Designing a nanobody against RecR

The target is recombination protein RecR from Bacteria candidate phyla, possibly a single domain of it: MVMVVEEPMDVVAFERGKKYQGVYHVLHGRISPLENIGPDELFINELLSRVKNTKEIIIATNPTMEGEATALYLNKKIKDLPAGRQVKISRLGMGIPTGADLDYADDMTLTQALEGRREI

The starting nanobody, numbered sequentially rather than by an antibody scheme: QVQLVESGGGLVQAGDSLTLSCAASGRTPFFFNLGWFRQHPGKEREFVASISGIDDSIYYADSVKGRFTISRDDVKNMVYLQMNSLKPEDTAVYYCAAGLSLYGPRYPEKYDYWGQGTQVTVSS

Predicted structure:
Amino acid sequence: MVMVVEEPMDVVAFERGKKYQGVYHVLHGRISPLENIGPDELFINELLSRVKNTKEIIIATNPTMEGEATALYLNKKIKDLPAGRQVKISRLGMGIPTGADLDYADDMTLTQALEGRREI
Amino acid sequence: QVQLVESGGGLVQAGDSLTLSCAASGRTPFFFNLGWFRQHPGKEREFVASISGIDDSIYYADSVKGRFTISRDDVKNMVYLQMNSLKPEDTAVYYCAAGLSLYGPRYPEKYDYWGQGTQVTVSS
Repeated sequence: MVMVVEEPMDVVAFERGKKYQGVYHVLHGRISPLENIGPDELFINELLSRVKNTKEIIIATNPTMEGEATALYLNKKIKDLPAGRQVKISRLGMGIPTGADLDYADDMTLTQALEGRREI
Repeated sequence: QVQLVESGGGLVQAGDSLTLSCAASGRTPFFFNLGWFRQHPGKEREFVASISGIDDSIYYADSVKGRFTISRDDVKNMVYLQMNSLKPEDTAVYYCAAGLSLYGPRYPEKYDYWGQGTQVTVSS
């Protein structure tokens, strides 16, 4: 089980909740046209190389326009891989406030988002 | 500066096919949506087709479904509109558009960059 997050600090937020037992993949950003950040600026190829060894990928990018765009991009790229047909892809639920960094979401909110994740 | 340039327009007969092309040049951002709009004489621009730069989701206006196909080539920064079974009602100026908004690909106000347009005339 791999949880995909935008920034290293997001790992700290989920670890405070103590409900997630898997590993993380940090993208070090999100797709942002206004900041001229495209997919090639992110650690996406590194994530794609892990798909064949992964049963479930949880996309935990922020609930912003850029976070949702990044999630849609990842979903498409993973499903286009030969191994991507065998991996479960989930997106975190809507309990996390729009535009909020994961750092200040409380432990219960992060737990509810994780438990409310949807297969996509 | 981002510049969109349409090509491939012209005069054809009803039932003919045309392919429109749109080239993006300059320092192009990652576009969330790419679209085609058209403007009939004396009318406002109307939606024709869109393709997502994110996941390749495609939408068509009902009047063109089954006859028109949108596609893109990321390497060349090109967007295409294949128009088959053309009708006189398809006569319009066709505009290429690109947008930085994830939502609302059917709405012209969600597009940030526009081409100058290419005329398509379909005679009966």

All structures and binding effects described here are computed, not measured.

1. The nanobody swaps Ser101Pro and Tyr103Pro, both in CDR3, are predicted to be strongly deleterious. In the starting design, Ser101 grazes target Met65, and Tyr103 grazes target Met65 and Glu68. The variant has no reliable modelled pose. Since the old contacts are light, the prolines may do their harm by distorting the loop backbone. The starting design remains the baseline.

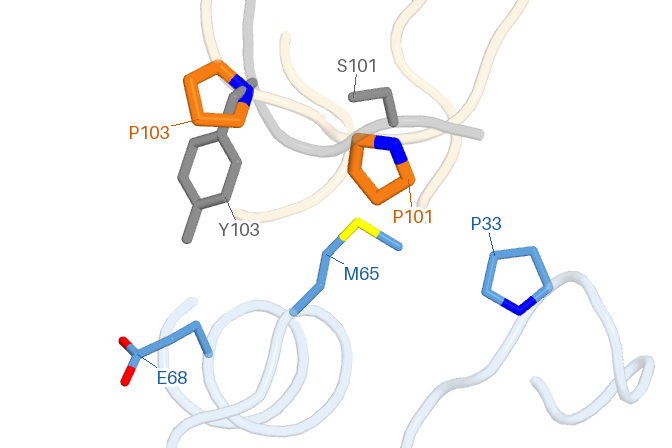
Ser101Pro and Tyr103Pro are overlaid on the earlier pose near target Pro33, Met65 and Glu68, with old side chains gray, new ones orange and target residues blue. Throughout, dashed lines are the polar contacts of just the one model drawn; the text counts only contacts that most of the models share.

2. Asp55Glu in CDR2 and Leu100Ile in CDR3 are predicted to impair binding severely. Baseline Asp55 rests against target Lys76, and Leu100 against target Pro33. Both swaps preserve chemical character while altering length or branching, yet the variant cannot be placed with confidence, so its contacts offer no explanation.

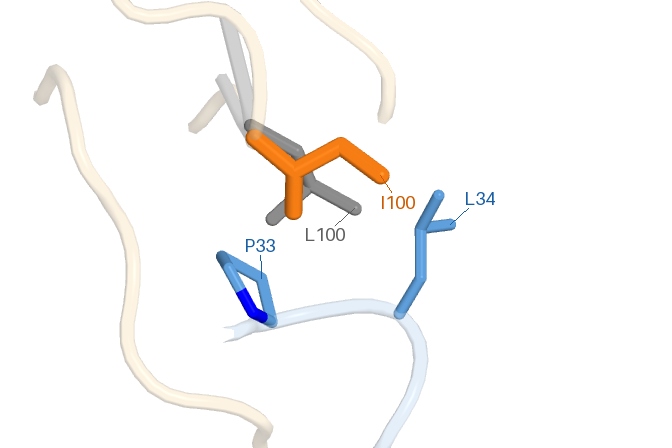
Leu100Ile is shown beside target Pro33 and Leu34.

3. Pro29Gln and Phe30Tyr in CDR1, together with Leu100Ala, are expected to reduce affinity. Pro29 lies against target Pro33, whereas Gln29 only brushes target Asn36. Phe30 meets target Ile31, Pro39 and Tyr73, of which Tyr30 keeps only Pro39. Ala100 still reaches target Pro33, and binder Phe32 gains target Glu66. Thinner hydrophobic packing is a plausible cause.

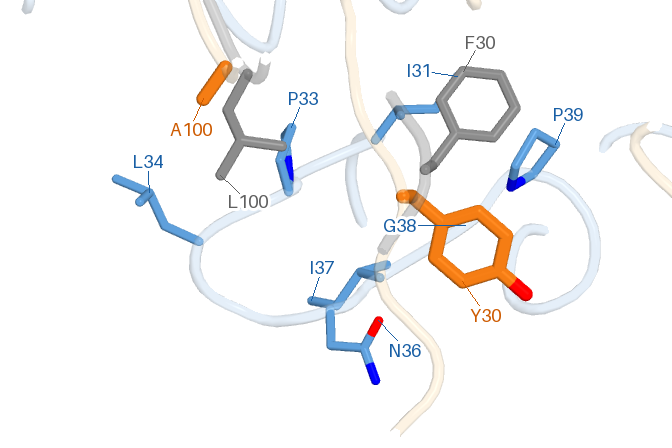
Phe30Tyr and Leu100Ala appear with target Ile31, Pro33, Asn36 and Pro39.

4. Asp55Asn with Leu100Phe is predicted to improve binding. The partners stay the same: target Lys76 for position 55 and target Pro33 for position 100. An aromatic ring can stack on proline, and asparagine keeps aspartate's size without its charge, but the contacts do not reveal which swap helps. This variant becomes the baseline.

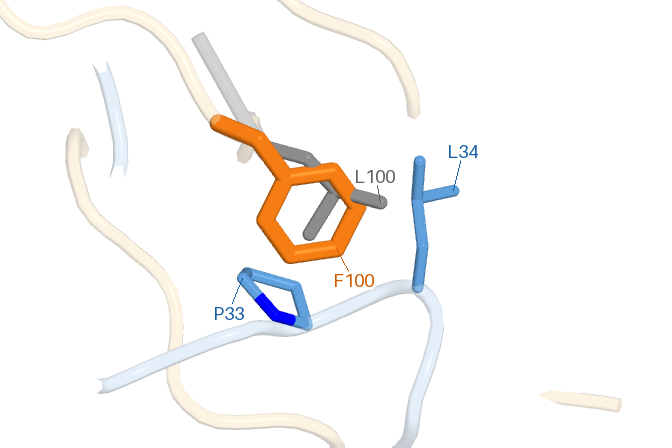
Leu100Phe is drawn next to target Pro33 and Leu34.

5. Phe32Met in CDR1, the reversion Phe100Leu and Tyr107Asp in CDR3 are together predicted to boost binding. Baseline Phe32 contacts target Ile31, Pro33 and Ala69; Met32 keeps the latter two and trades Ile31 for Met65. Binder Ile54 picks up target Ile31, while binder Phe30 loses target Tyr73. Position 100 stays on target Pro33, and neither residue at 107 makes lasting contact. Flexible methionine may fit this nonpolar patch better than a rigid ring, although no swap is tested alone. All three pass into the new baseline.

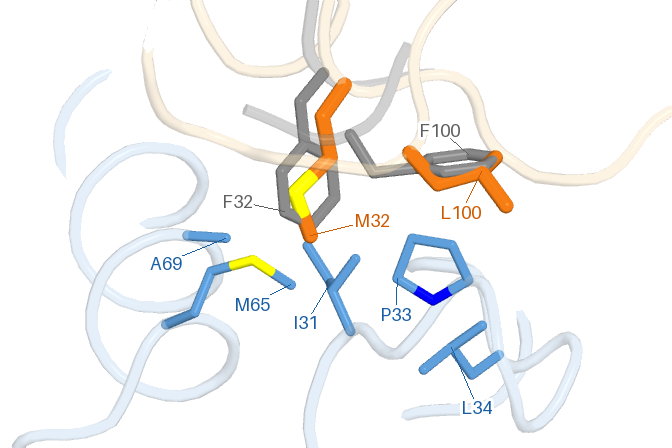
Phe32Met and Phe100Leu are shown among target Ile31, Pro33, Leu34, Met65 and Ala69.

6. Pairing Leu100Phe with Tyr103Arg is predicted to diminish binding sharply. Position 100 retains target Pro33, but where baseline Tyr103 leans on target Met65, Arg103 finds no stable partner. Because Phe100 is accommodated in variant 4, the lost tyrosine contact is the likelier cause, though the surrounding residues now differ. The baseline is unchanged.

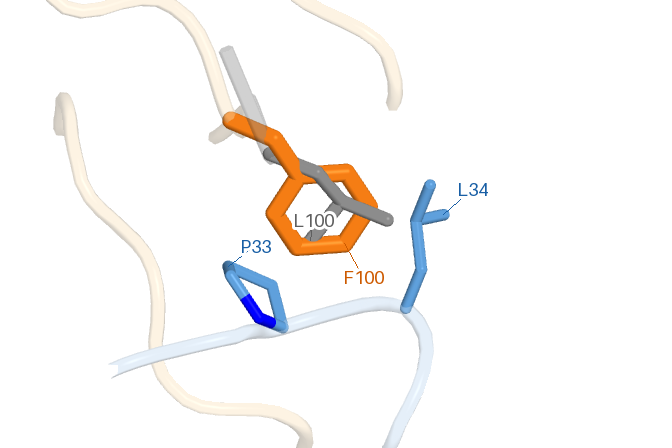
Target Pro33 and Leu34 accompany the Leu100Phe swap.

7. Met32Phe, Ser52Asn in CDR2 and Tyr103Arg are expected to reduce affinity greatly. In the baseline, Met32 touches target Pro33, Met65 and Ala69, Tyr103 also touches that Met65, and Ser52 has no consistent partner. No trustworthy pose emerges for the variant. Disturbed packing around target Met65 would fit both this result and the previous one.

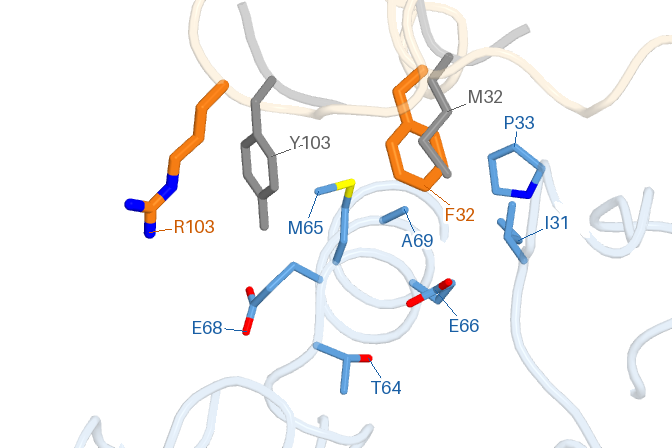
Met32Phe and Tyr103Arg appear near target Pro33, Met65, Glu68 and Ala69.

8. The combination of Pro29Glu, Phe30Leu and Asn55His is predicted to be highly deleterious. Baseline Pro29 only skims target Pro33 and Asn36, while Phe30 sits against target Ile31 and Pro39, and Asn55 against target Lys76. The variant's placement is uncertain. Losing proline's rigidity and phenylalanine's broad face could unsettle CDR1, and the bulkier histidine may also contribute.

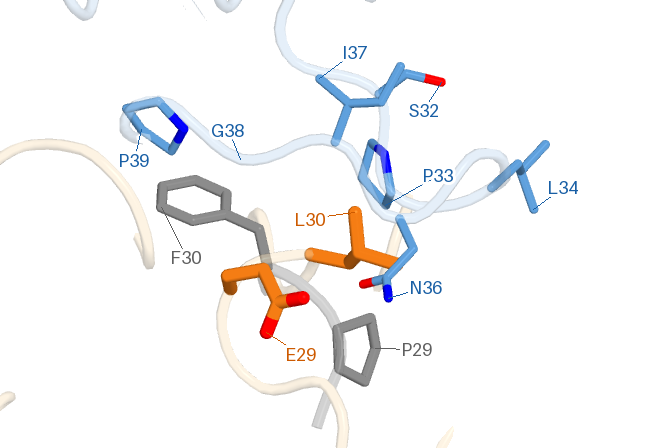
Pro29Glu and Phe30Leu are superimposed on the earlier pose beside target Pro33, Asn36 and Pro39.

9. Leu100Phe plus Leu102Asp is predicted to impair binding greatly. Baseline Leu100 meets target Pro33, and Leu102 nestles along a target helix at Met65, Glu68, Ala69 and Leu72. The new contacts cannot be established, but aspartate would bring a negative charge onto a largely nonpolar surface beside target Glu68. Both the cost of shedding water and charge repulsion could count against it.

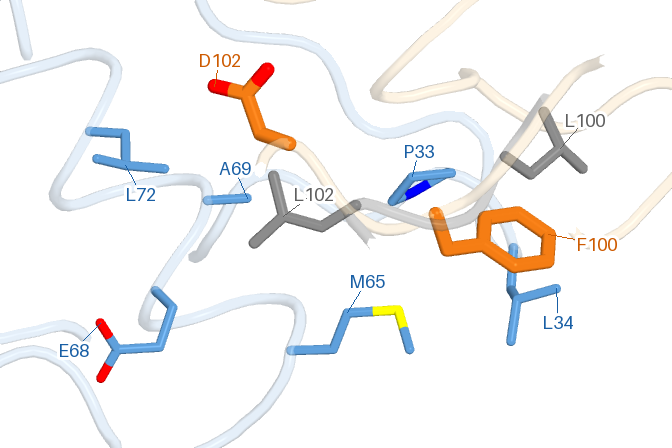
Leu100Phe and Leu102Asp are drawn with target Pro33, Met65, Glu68, Ala69 and Leu72.

10. Leu100Ile and Tyr103Glu are predicted to diminish binding. Ile100 keeps target Pro33 and adds target Leu34, whereas Glu103 gives up the tyrosine's contact with target Met65. The added contact apparently fails to compensate, and glutamate may also be unwelcome near target Glu68. Neither swap is kept.

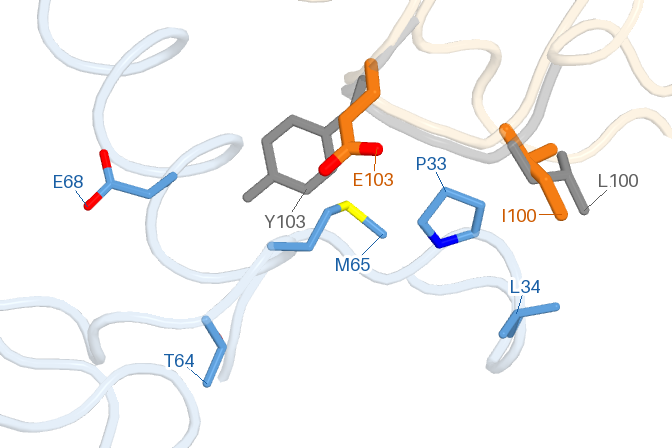
Leu100Ile and Tyr103Glu are shown with target Pro33, Leu34, Met65 and Glu68.

11. Together, Asp56His in CDR2, Leu102Gly and Tyr103Asn are expected to reduce affinity sharply. Baseline Asp56 only glances off target Lys76, but Leu102 and Tyr103 cover the target helix around Met65. The variant yields no dependable pose. Glycine removes the leucine side chain and asparagine replaces a ring with a small amide, probably stripping CDR3 of much of its packing surface.

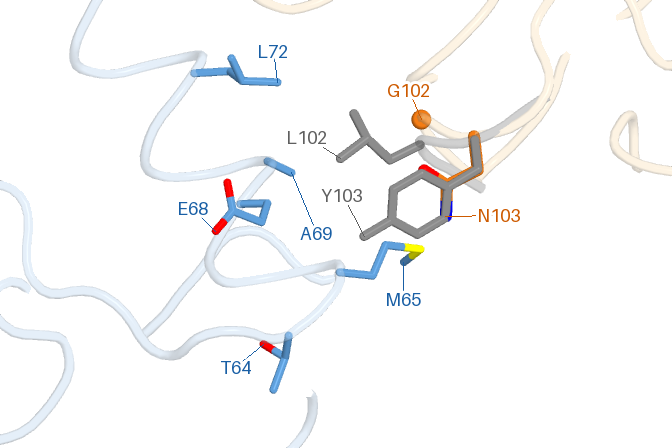
Leu102Gly and Tyr103Asn are laid over the earlier pose at target Met65, Glu68, Ala69 and Leu72.

12. Phe30Gln, Leu102Ile and Tyr103Leu are predicted to be strongly deleterious as a set. They alter both the CDR1 contact with target Ile31 and Pro39 and the CDR3 contacts with the target helix, and the resulting arrangement is unresolved. The polar glutamine may be responsible, or positions 102 and 103 may need a particular shape as well as hydrophobicity.

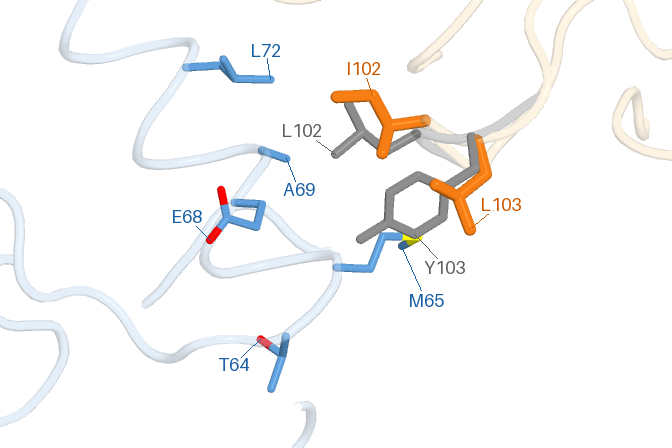
Leu102Ile and Tyr103Leu are overlaid on the earlier pose near target Met65, Glu68, Ala69 and Leu72.

13. The adjacent swaps Leu100Pro, Ser101Arg and Leu102Ile are predicted to impair binding severely. In the baseline, this stretch bridges target Pro33 and the helix bearing Met65, which binder Ser101 lightly touches. The variant has no convincing placement. A constrained backbone, a bulky charge and altered branching could each disrupt that bridge.

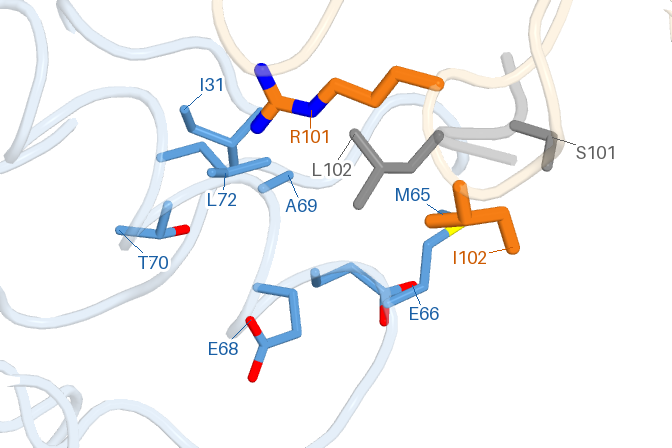
Ser101Arg and Leu102Ile are set on the earlier pose by target Ile31, Met65, Glu68 and Leu72.

14. Met32Leu, Ile54Phe and Asn55Ala are predicted to diminish binding greatly. Baseline Ile54, in CDR2, fits among target Ile31, Ala69, Leu72 and Tyr73. Met32 shares target Ala69, and Asn55 meets target Lys76. Without a reliable new pose, we can only infer that phenylalanine crowds its site, or that the shorter leucine and alanine lose reach.

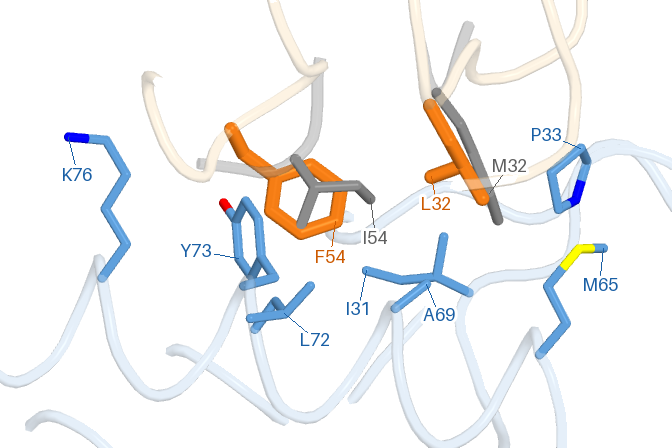
Met32Leu and Ile54Phe appear among target Ile31, Met65, Ala69, Leu72 and Tyr73.

15. Combining Met32Lys, Asn55Tyr and Leu102Trp is expected to reduce affinity severely. Baseline Met32 and Leu102 converge on target Met65 and Ala69, with Asn55 farther along at target Lys76. The variant's contacts are uncertain. Lysine would put a charge on the nonpolar patch, and the large aromatic rings may not fit.

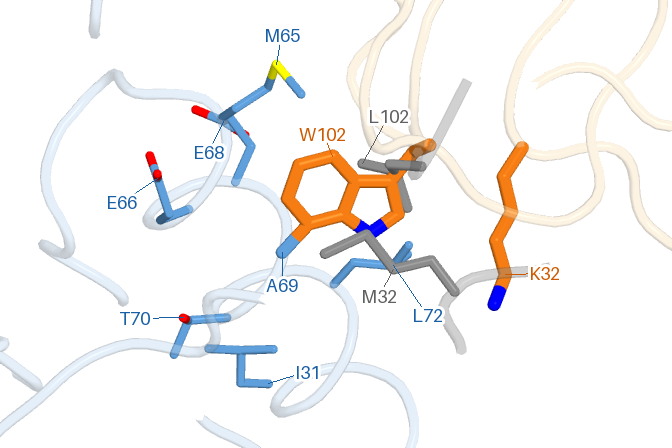
Met32Lys and Leu102Trp are shown with target Ile31, Met65, Glu68, Ala69 and Leu72.

16. Pro29Phe with Asn55Glu is predicted to be highly deleterious. Baseline Pro29 has only marginal contact with target Pro33 and Asn36, and Asn55 rests on target Lys76. Glutamate might seem a natural partner for lysine, yet no dependable pose results, as with Glu55 in variant 2. Its length may be unsuitable, or losing proline may reshape CDR1.

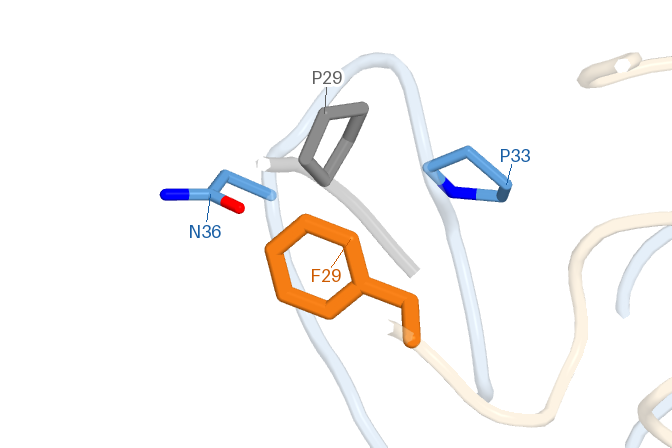
Pro29Phe is superimposed on the earlier pose beside target Pro33 and Asn36.

The best design overall is variant 5: QVQLVESGGGLVQAGDSLTLSCAASGRTPFFMNLGWFRQHPGKEREFVASISGINDSIYYADSVKGRFTISRDDVKNMVYLQMNSLKPEDTAVYYCAAGLSLYGPRDPEKYDYWGQGTQVTVSS

It differs from the start by Phe32Met, Asp55Asn and Tyr107Asp, which together are expected to enhance affinity greatly. Its interface is modelled with moderate confidence.

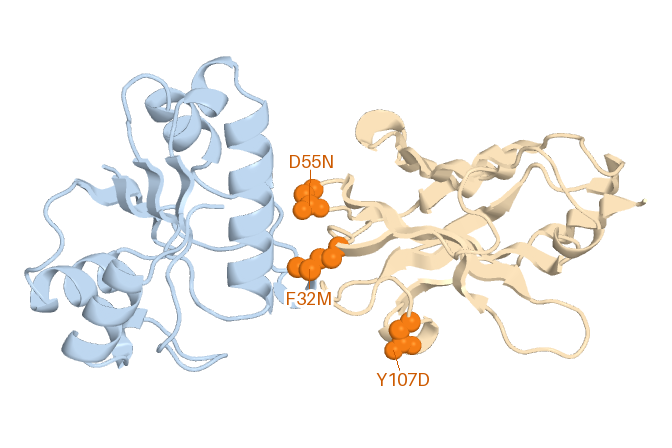
The whole final complex shows the target in pale blue and the binder in pale orange, with side chains that differ from the start as orange spheres.

The predictions favor a mainly hydrophobic binder surface, fitted to the target's helical face from Met65 to Lys76 and the neighbouring Ile31, Pro33 and Pro39. Binder Met32, Ile54 and Leu102 form its core, suggesting a preference for medium-sized nonpolar side chains. Around them, the favored design has aromatic Phe30 against target Ile31 and Pro39, aromatic Tyr103 against target Met65, and compact, neutral Asn55 against target Lys76. Binder position 100 covers target Pro33, with leucine and phenylalanine each appearing in a variant predicted to improve binding.

The predictions disfavor variants that put charge at binder positions 32, 102 or 103, add bulk at 54 or 55, replace Phe30, Leu102 or Tyr103, or introduce proline into the contacting stretch of CDR3. Because every variant combines swaps, these preferences for individual positions remain inferences.